# Designing a minibinder against a PglD N-terminal domain-containing protein

The binder covered a patch of short strands and glycine-rich loops, with exposed backbone, hydrophobic side chains and a few charges. The target was a PglD N-terminal domain-containing protein from Pseudomonadota, possibly just one domain of it. All structures and binding outcomes here were computed, not measured.

Target sequence: MSDTELLLIGGGGHARSVMDVIEQHPQFSVAGVVDADNSFKTVGAYPVLGEDADLPGLVKKWPDCLVTLGQVGTGAMRERLYENACGLGGRFPVLKSPLAYVSPLAALGKGTVVMHHALVNAGARVGRNVIINTKALVEHDAVIGDHTHVATGAIVNGEVRIGQRCLIGSGAVIKQGVRINDDVTIGAGARIVKDILTPGCYLDLGQPLNPRAPHHV

Starting binder, 89 residues: SEDEVSEDDRRRILIFLNWILTEVLGEREIDEETRKVVREFLEQVRDVYKEYAPGNTEILRLLDRLIEAVGKTKEEMRAAAEELIAAIE

Computed backbone of the complex, before any changes:
Amino acid sequence: MSDTELLLIGGGGHARSVMDVIEQHPQFSVAGVVDADNSFKTVGAYPVLGEDADLPGLVKKWPDCLVTLGQVGTGAMRERLYENACGLGGRFPVLKSPLAYVSPLAALGKGTVVMHHALVNAGARVGRNVIINTKALVEHDAVIGDHTHVATGAIVNGEVRIGQRCLIGSGAVIKQGVRINDDVTIGAGARIVKDILTPGCYLDLGQPLNPRAPHHV
Amino acid sequence: SEDEVSEDDRRRILIFLNWILTEVLGEREIDEETRKVVREFLEQVRDVYKEYAPGNTEILRLLDRLIEAVGKTKEEMRAAAEELIAAIE
């Protein structure tokens, strides 16, 4: 057996990026894609094998799976897909780009993908089915809950604790030590300097300016 | 002035609006959860303008148009977003 064939659950743009990472691994190959919208015959070079309703049969044939549905909001749909496939007997390997750095002192849960040029530093603990997207940084001792997406270029500074099903938007920066509870969506480019303990969508607008950046300068 | 948001807020709002153009509208389809999240963010932008720049009635009008467009086609959402970006820049 020369490789493990991966069933990709979700066929949008994120799946295209994950395919690029898989193609860097001689031990993995893409079996095909499952997509709720089956009007497309292929995604990139790979066939669409069926819809979500077809998962029981597809998981029997290809039990090694990744959730490749992109996440622009909460991780609730990604969680449902992951749990459904697990209940059907799916296994979820960890996928790491050879162009990423993941410290040997970090831990990654099943089904987590670490994309090109991402960095997961020493002591970080990343849950299951997490996306650590292209050029994202997860600093030392940070905790990332299950089904969370740390989007392209986002910076999660040291000792930050992020709950489950969160989105840390593209290019967002989370100050060291901040706690973000479950079901929080952080908007693209936001700078988060205080704990966020209530589910919802957050941008860092209307915040009092720090002394170095007066409001009306 | 009372008709302008802070420079920091303006910059971050422009980053967010460009994220709509690049990430949200870059998807083949926009599902209901995504539309809900986008609408919630836009309502927060609108609240900031209402609080800090209430005299900027043109931007408030364009924000309302974009919020409405979130439920429409990608082409309509793109047009509304681009018009708003141009007004803020």

The binder met the target through helix 1, helix 2 and the loop between them. Each design added mutations to the reference, meaning the best binder up to that point.

## 1. T34I

T34, in binder helix 2, rested against target V72. The T34I variant was predicted to be better able to bind, and it became the reference.

I34 kept that contact, and replacing a hydroxyl with hydrocarbon probably suited the nonpolar valine. Elsewhere, binder R12 left target D204 and joined I15 against target G189, while binder F16 reached target L203.

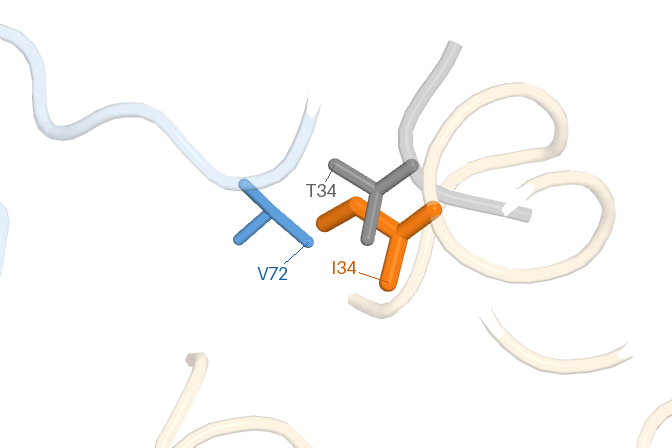
T34I beside target V72, with the old side chain gray, the new one orange and target residues blue. Dashes in these pictures mark polar contacts in a single prediction; the description keeps to bonds found in a majority of the models.

## 2. F41W, E51Y, Y52F

In helix 2, F41 covered target T185, I186, G187, C201, Y202 and L203. E51 grazed target H216, and Y52 lay against target G206. Carrying all three mutations, the binder was expected to attach far less firmly.

No reliable pose emerged. Tryptophan may have been too bulky for position 41, but its effect was not isolated.

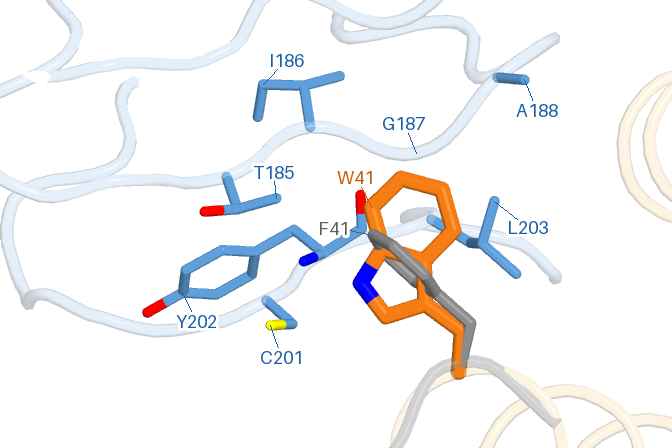
F41W overlaid on the earlier pose, with target T185 to A188 and C201 to L203.

## 3. E40S, E51K

In helix 2, E40 touched target C201, while E51 only brushed H216. The predicted result for binding was a gain, and both mutations were carried forward.

S40 still touched C201, and K51 had no lasting partner. Removing two negative charges may have helped, though the contacts offered no clear explanation.

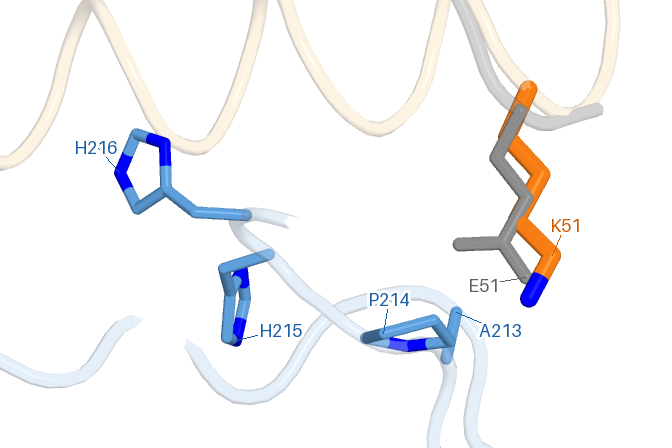
E51K near target A213, P214, H215 and H216.

## 4. D8E, F41L

D8, in helix 1, formed a salt bridge with target R191, and F41 spanned the target patch around G187 and C201. Predicted affinity roughly matched that of the reference, which was retained.

E8 hardly reached R191. L41 gave up T185 and I186 but held G187 and C201 to L203, suggesting that an aromatic ring was not essential.

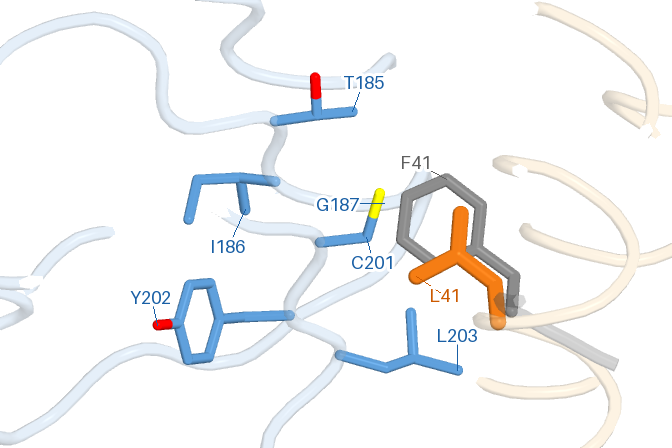
F41L with target T185 to G187 and C201 to L203.

## 5. I13M, F41Y, Q44D

I13, in helix 1, leaned on target L205. F41 filled its hydrophobic patch, and Q44, in helix 2, hydrogen-bonded to the backbone of target C201 and L203. With these mutations in place, the binder was predicted to bind much worse.

It could not be placed with confidence. Aspartate is shorter than glutamine and lacks its hydrogen-bond donor, while tyrosine would add a hydroxyl to a nonpolar site. Either could have contributed, as could M13.

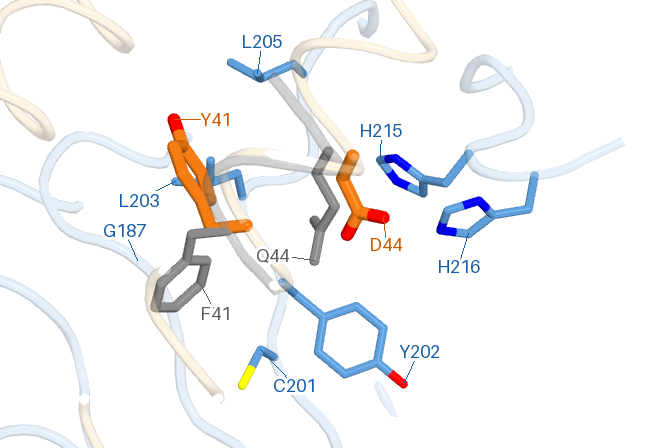
F41Y and Q44D overlaid on the earlier pose, near target G187, C201 to L203 and L205.

## 6. Q44V, K51Y

Q44 bridged the backbone of target C201 and L203, whereas K51 had no regular partner. In the prediction, this variant performed far worse than the reference.

Its pose was uncertain. A valine side chain cannot form hydrogen bonds, a plausible cause, although Y51 had also appeared in design 2 and remained a suspect.

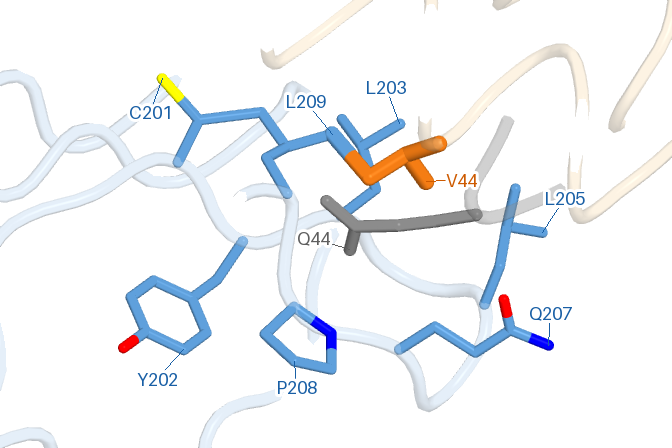
Q44V near target C201, Y202, L203 and L205.

## 7. R28K

R28, in the binder loop, formed a salt bridge with target D35 and lay against F40. The R28K variant was predicted to be about as able to bind as the reference and was not kept.

K28 retained F40 but lost the salt bridge. That particular pairing seemed dispensable, at least with a long, positive side chain still present.

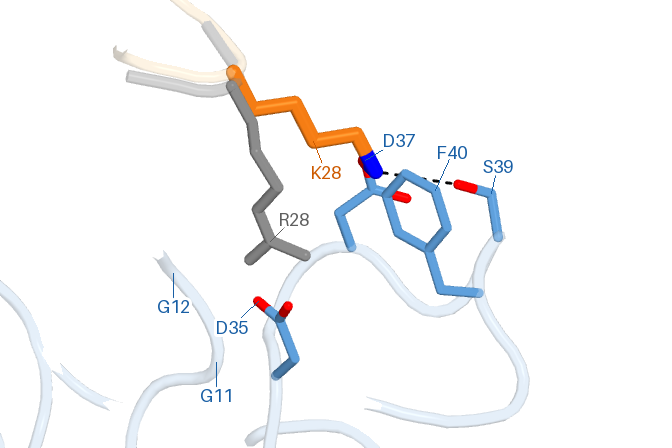
R28K near target G11, G12, D35, D37 and F40.

## 8. E27D

E27, also in the loop, made only glancing contact with target V72. Carrying E27D, the binder was expected to attach about as firmly, so the reference stood.

The shorter D27 had no consistent target contact. There had probably been little to lose.

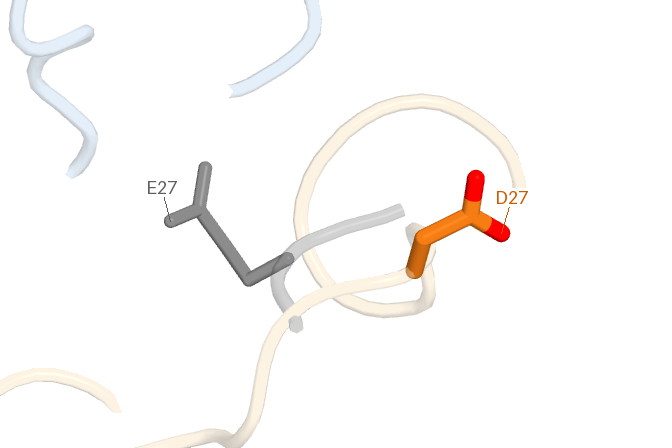
E27D with the old binder overlaid on the new pose and no target residue close enough to draw.

## 9. R28L, S40E

R28 engaged target D35 and F40, and binder S40 touched target C201. The computed result for binding was a large loss.

L28 kept only F40, and E40 still met C201. Binder R12 returned to target D204, while I15 lost G189 and F16 lost L203. Both mutations made the binder more negative, which may have been unfavorable against this target, but their effects could not be separated.

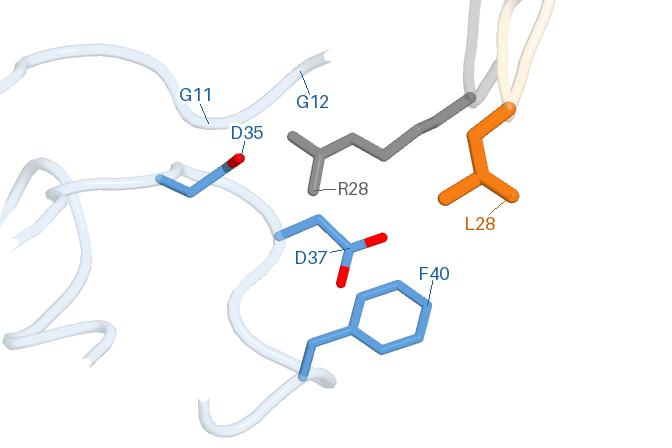
R28L near target G11, G12, D35, D37 and F40.

## 10. V48Y, Y52K

In helix 2, V48 sat against target L205, and Y52 now only skimmed G206. Predicted affinity increased, making this the new reference.

Y48 covered both L205 and G206, while K52 made no stable contact. Binder R28 gained a hydrogen bond to the backbone of target G11, and D9 slipped off L205. Moving the ring one helical turn may have placed it better over this target loop.

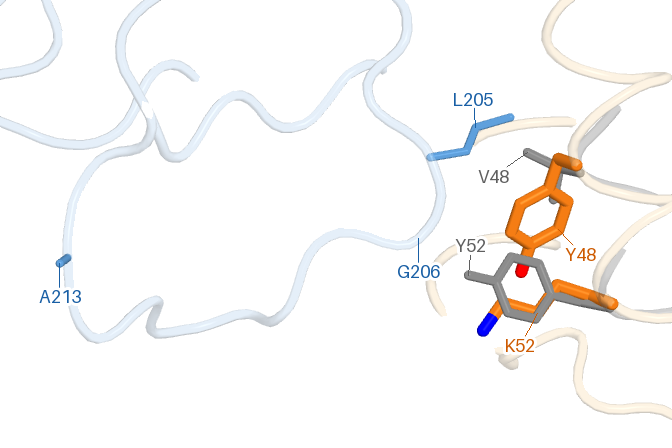
V48Y and Y52K with target L205, G206 and A213.

## 11. Q44N, R65K

Q44 held its backbone hydrogen bonds to target C201 and L203. R65, in helix 3, had no steady partner on the target. With both replaced, the binder was modelled as binding much more weakly.

No dependable pose was found. Since R65 lay outside the interface, Q44N was the likelier cause: asparagine keeps the amide but, being one carbon shorter, may not have reached the backbone.

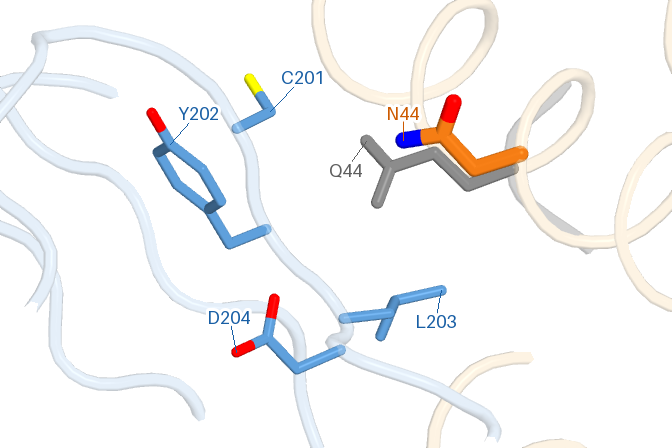
Q44N overlaid on the earlier pose, with target C201 to D204.

## 12. D9A, E27Q, F41L

D9, in helix 1, hydrogen-bonded to the backbone of target G206. E27 now rested on target V72, and F41 occupied its usual patch. This variant was predicted to outperform the reference and replaced it.

A9 lost its contact, Q27 stayed on V72, and L41 covered G187 and C201 to L203. Binder R12 gained a hydrogen bond to the backbone of target G171, Q44 reached Y202, and V45 reached L203. A smaller residue 41 may have let the helices settle closer, but F41L had brought no gain alongside D8E, so removing two acidic groups may have mattered too.

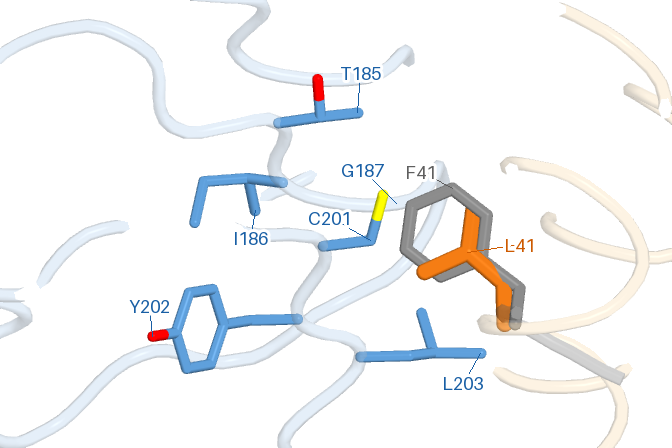
F41L against target T185 to G187 and C201 to L203.

## 13. R28Y, Y48L

R28 contacted target G11, D35 and F40, and Y48 lay over target L205. The variant was predicted to be less able to bind, and it was set aside.

Y28 merely brushed target D37, L48 scarcely reached L205, and binder V45 lost L203. Thinner contact at both mutated sites probably accounted for the decline.

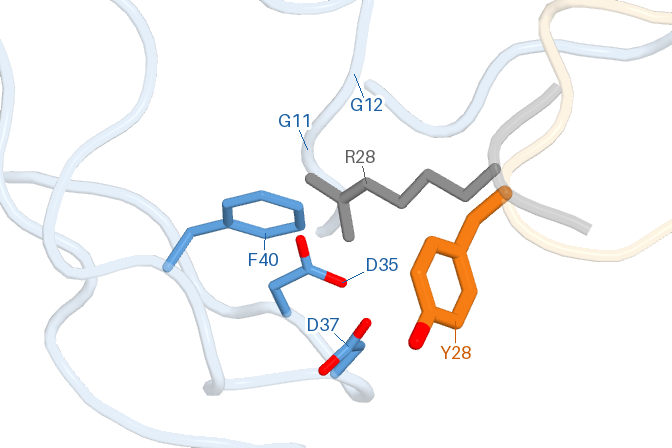
R28Y near target G11, G12, D35, D37 and F40.

## 14. D8N, E23Q, L41M

D8 paired with target R191, E23 in helix 1 grazed V72, and L41 covered G187 and C201 to L203. Carrying these mutations, the binder was expected to attach far less firmly.

Neutral N8 lost the salt bridge, Q23 remained marginal, and M41 held only C201 and L203. Binder R12 shifted from G171 and G189 toward D204, and I13 lost L205. Helix 1 seemed to have been unsettled, though no single mutation could be blamed.

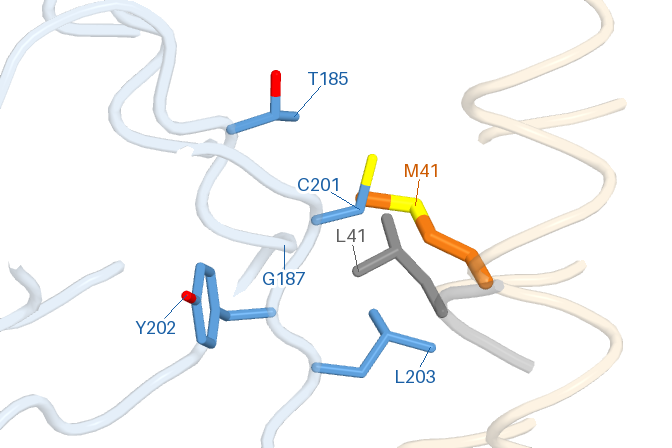
L41M with target T185, G187 and C201 to L203.

## 15. R12T, V37L

R12, in helix 1, hydrogen-bonded to the backbone of target G171 and G189 and lay along R191 despite their like charges. V37, in helix 2, touched target C201. The predicted result was a large loss of binding.

T12 kept the G189 bond and met L203 and L205, but missed G171. L37 added T185, and binder R28 paired with target D37, yet Q44 lost Y202 and V45 lost L203. The new contacts apparently could not make up for those lost.

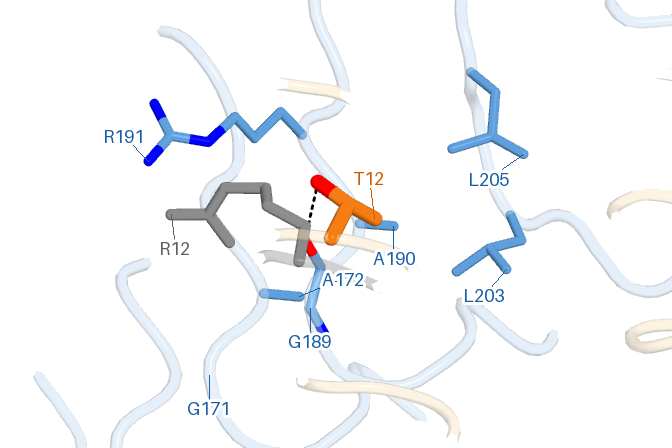
R12T among target G171, G189, R191, L203 and L205.

## 16. R12A, R28L

R12 held the target's G171 and G189 loops, while R28 engaged G11, D35 and F40. Predicted affinity fell far below that of the reference.

A12 and L28 made only faint contacts. Binder E33 gained a hydrogen bond to target T74, and V45 lost L203. Neither nonpolar side chain could replace arginine's hydrogen bonds, which probably weakened both sites.

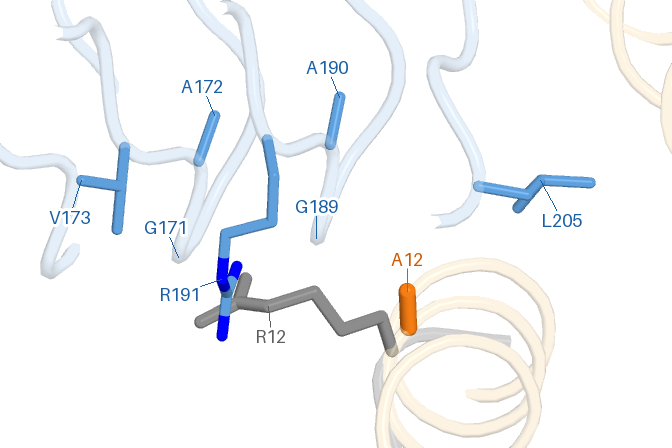
R12A near target G171, G189, R191 and L205.

## 17. R12K, E23S

R12 bonded to the backbone of target G171 and G189, and E23 was at the fringe of V72. With these mutations in place, the binder was predicted to bind much worse.

S23 stayed peripheral. K12 formed a salt bridge with target D204 in place of the backbone bonds, while Q44 lost Y202 and V45 lost L203. Charge alone seemed insufficient, probably because lysine lacks arginine's broad array of hydrogen-bond donors.

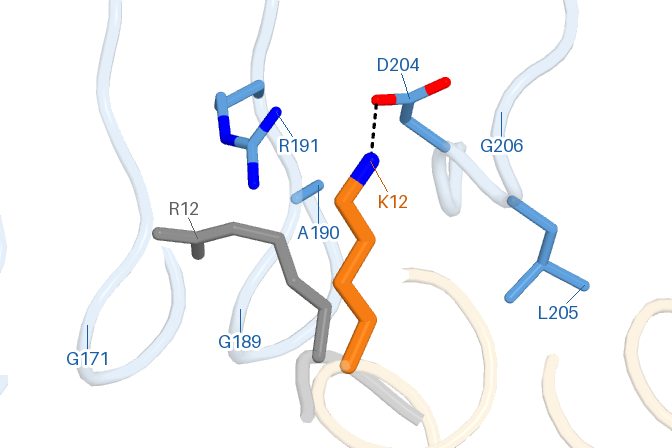
R12K with target G171, G189, R191 and D204.

## The resulting binder

Design 12 was the best overall, with a confidently modelled interface and far better predicted binding than the start. It carried D9A, E27Q, T34I, E40S, F41L, V48Y, E51K and Y52K.

Final sequence: SEDEVSEDARRRILIFLNWILTEVLGQREIDEEIRKVVRSLLEQVRDYYKKKAPGNTEILRLLDRLIEAVGKTKEEMRAAAEELIAAIE

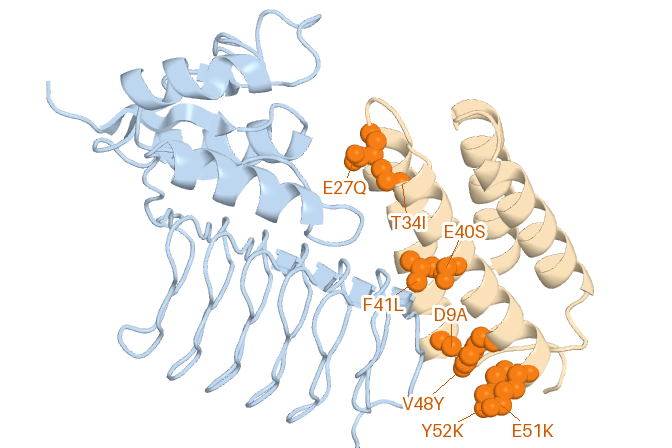
The final complex, with the target pale blue, the binder pale orange and side chains that differ from the start as orange spheres.

## What this target wants

The predictions favored long polar side chains that reach exposed target backbone: binder R12 at G171 and G189, and Q44 at C201 and L203. Every design replacing either fared far worse, though always alongside other mutations. Position 28 appeared to suit arginine or lysine near target D35 and F40, and D8 supplied a salt bridge to target R191.

Around these, the predictions favored hydrophobic cover. Binder I34 and W19 met target V72, I15 met A188 and G189, and V37 met C201. Leucine or phenylalanine at 41 covered G187 and C201 to L203, supported by binder F16 and V45, while I13 and Y48 covered target L205. Only T34I was shown to improve predicted binding on its own. The other gains all combined several mutations and made the binder less negative.

On this evidence, the changes to avoid were shorter side chains at 44, substitutes for arginine at 12 and uncharged residues at 28. Tryptophan, tyrosine or methionine at 41 and tyrosine at 51 also deserved caution, having appeared only in combinations with much weaker predicted binding.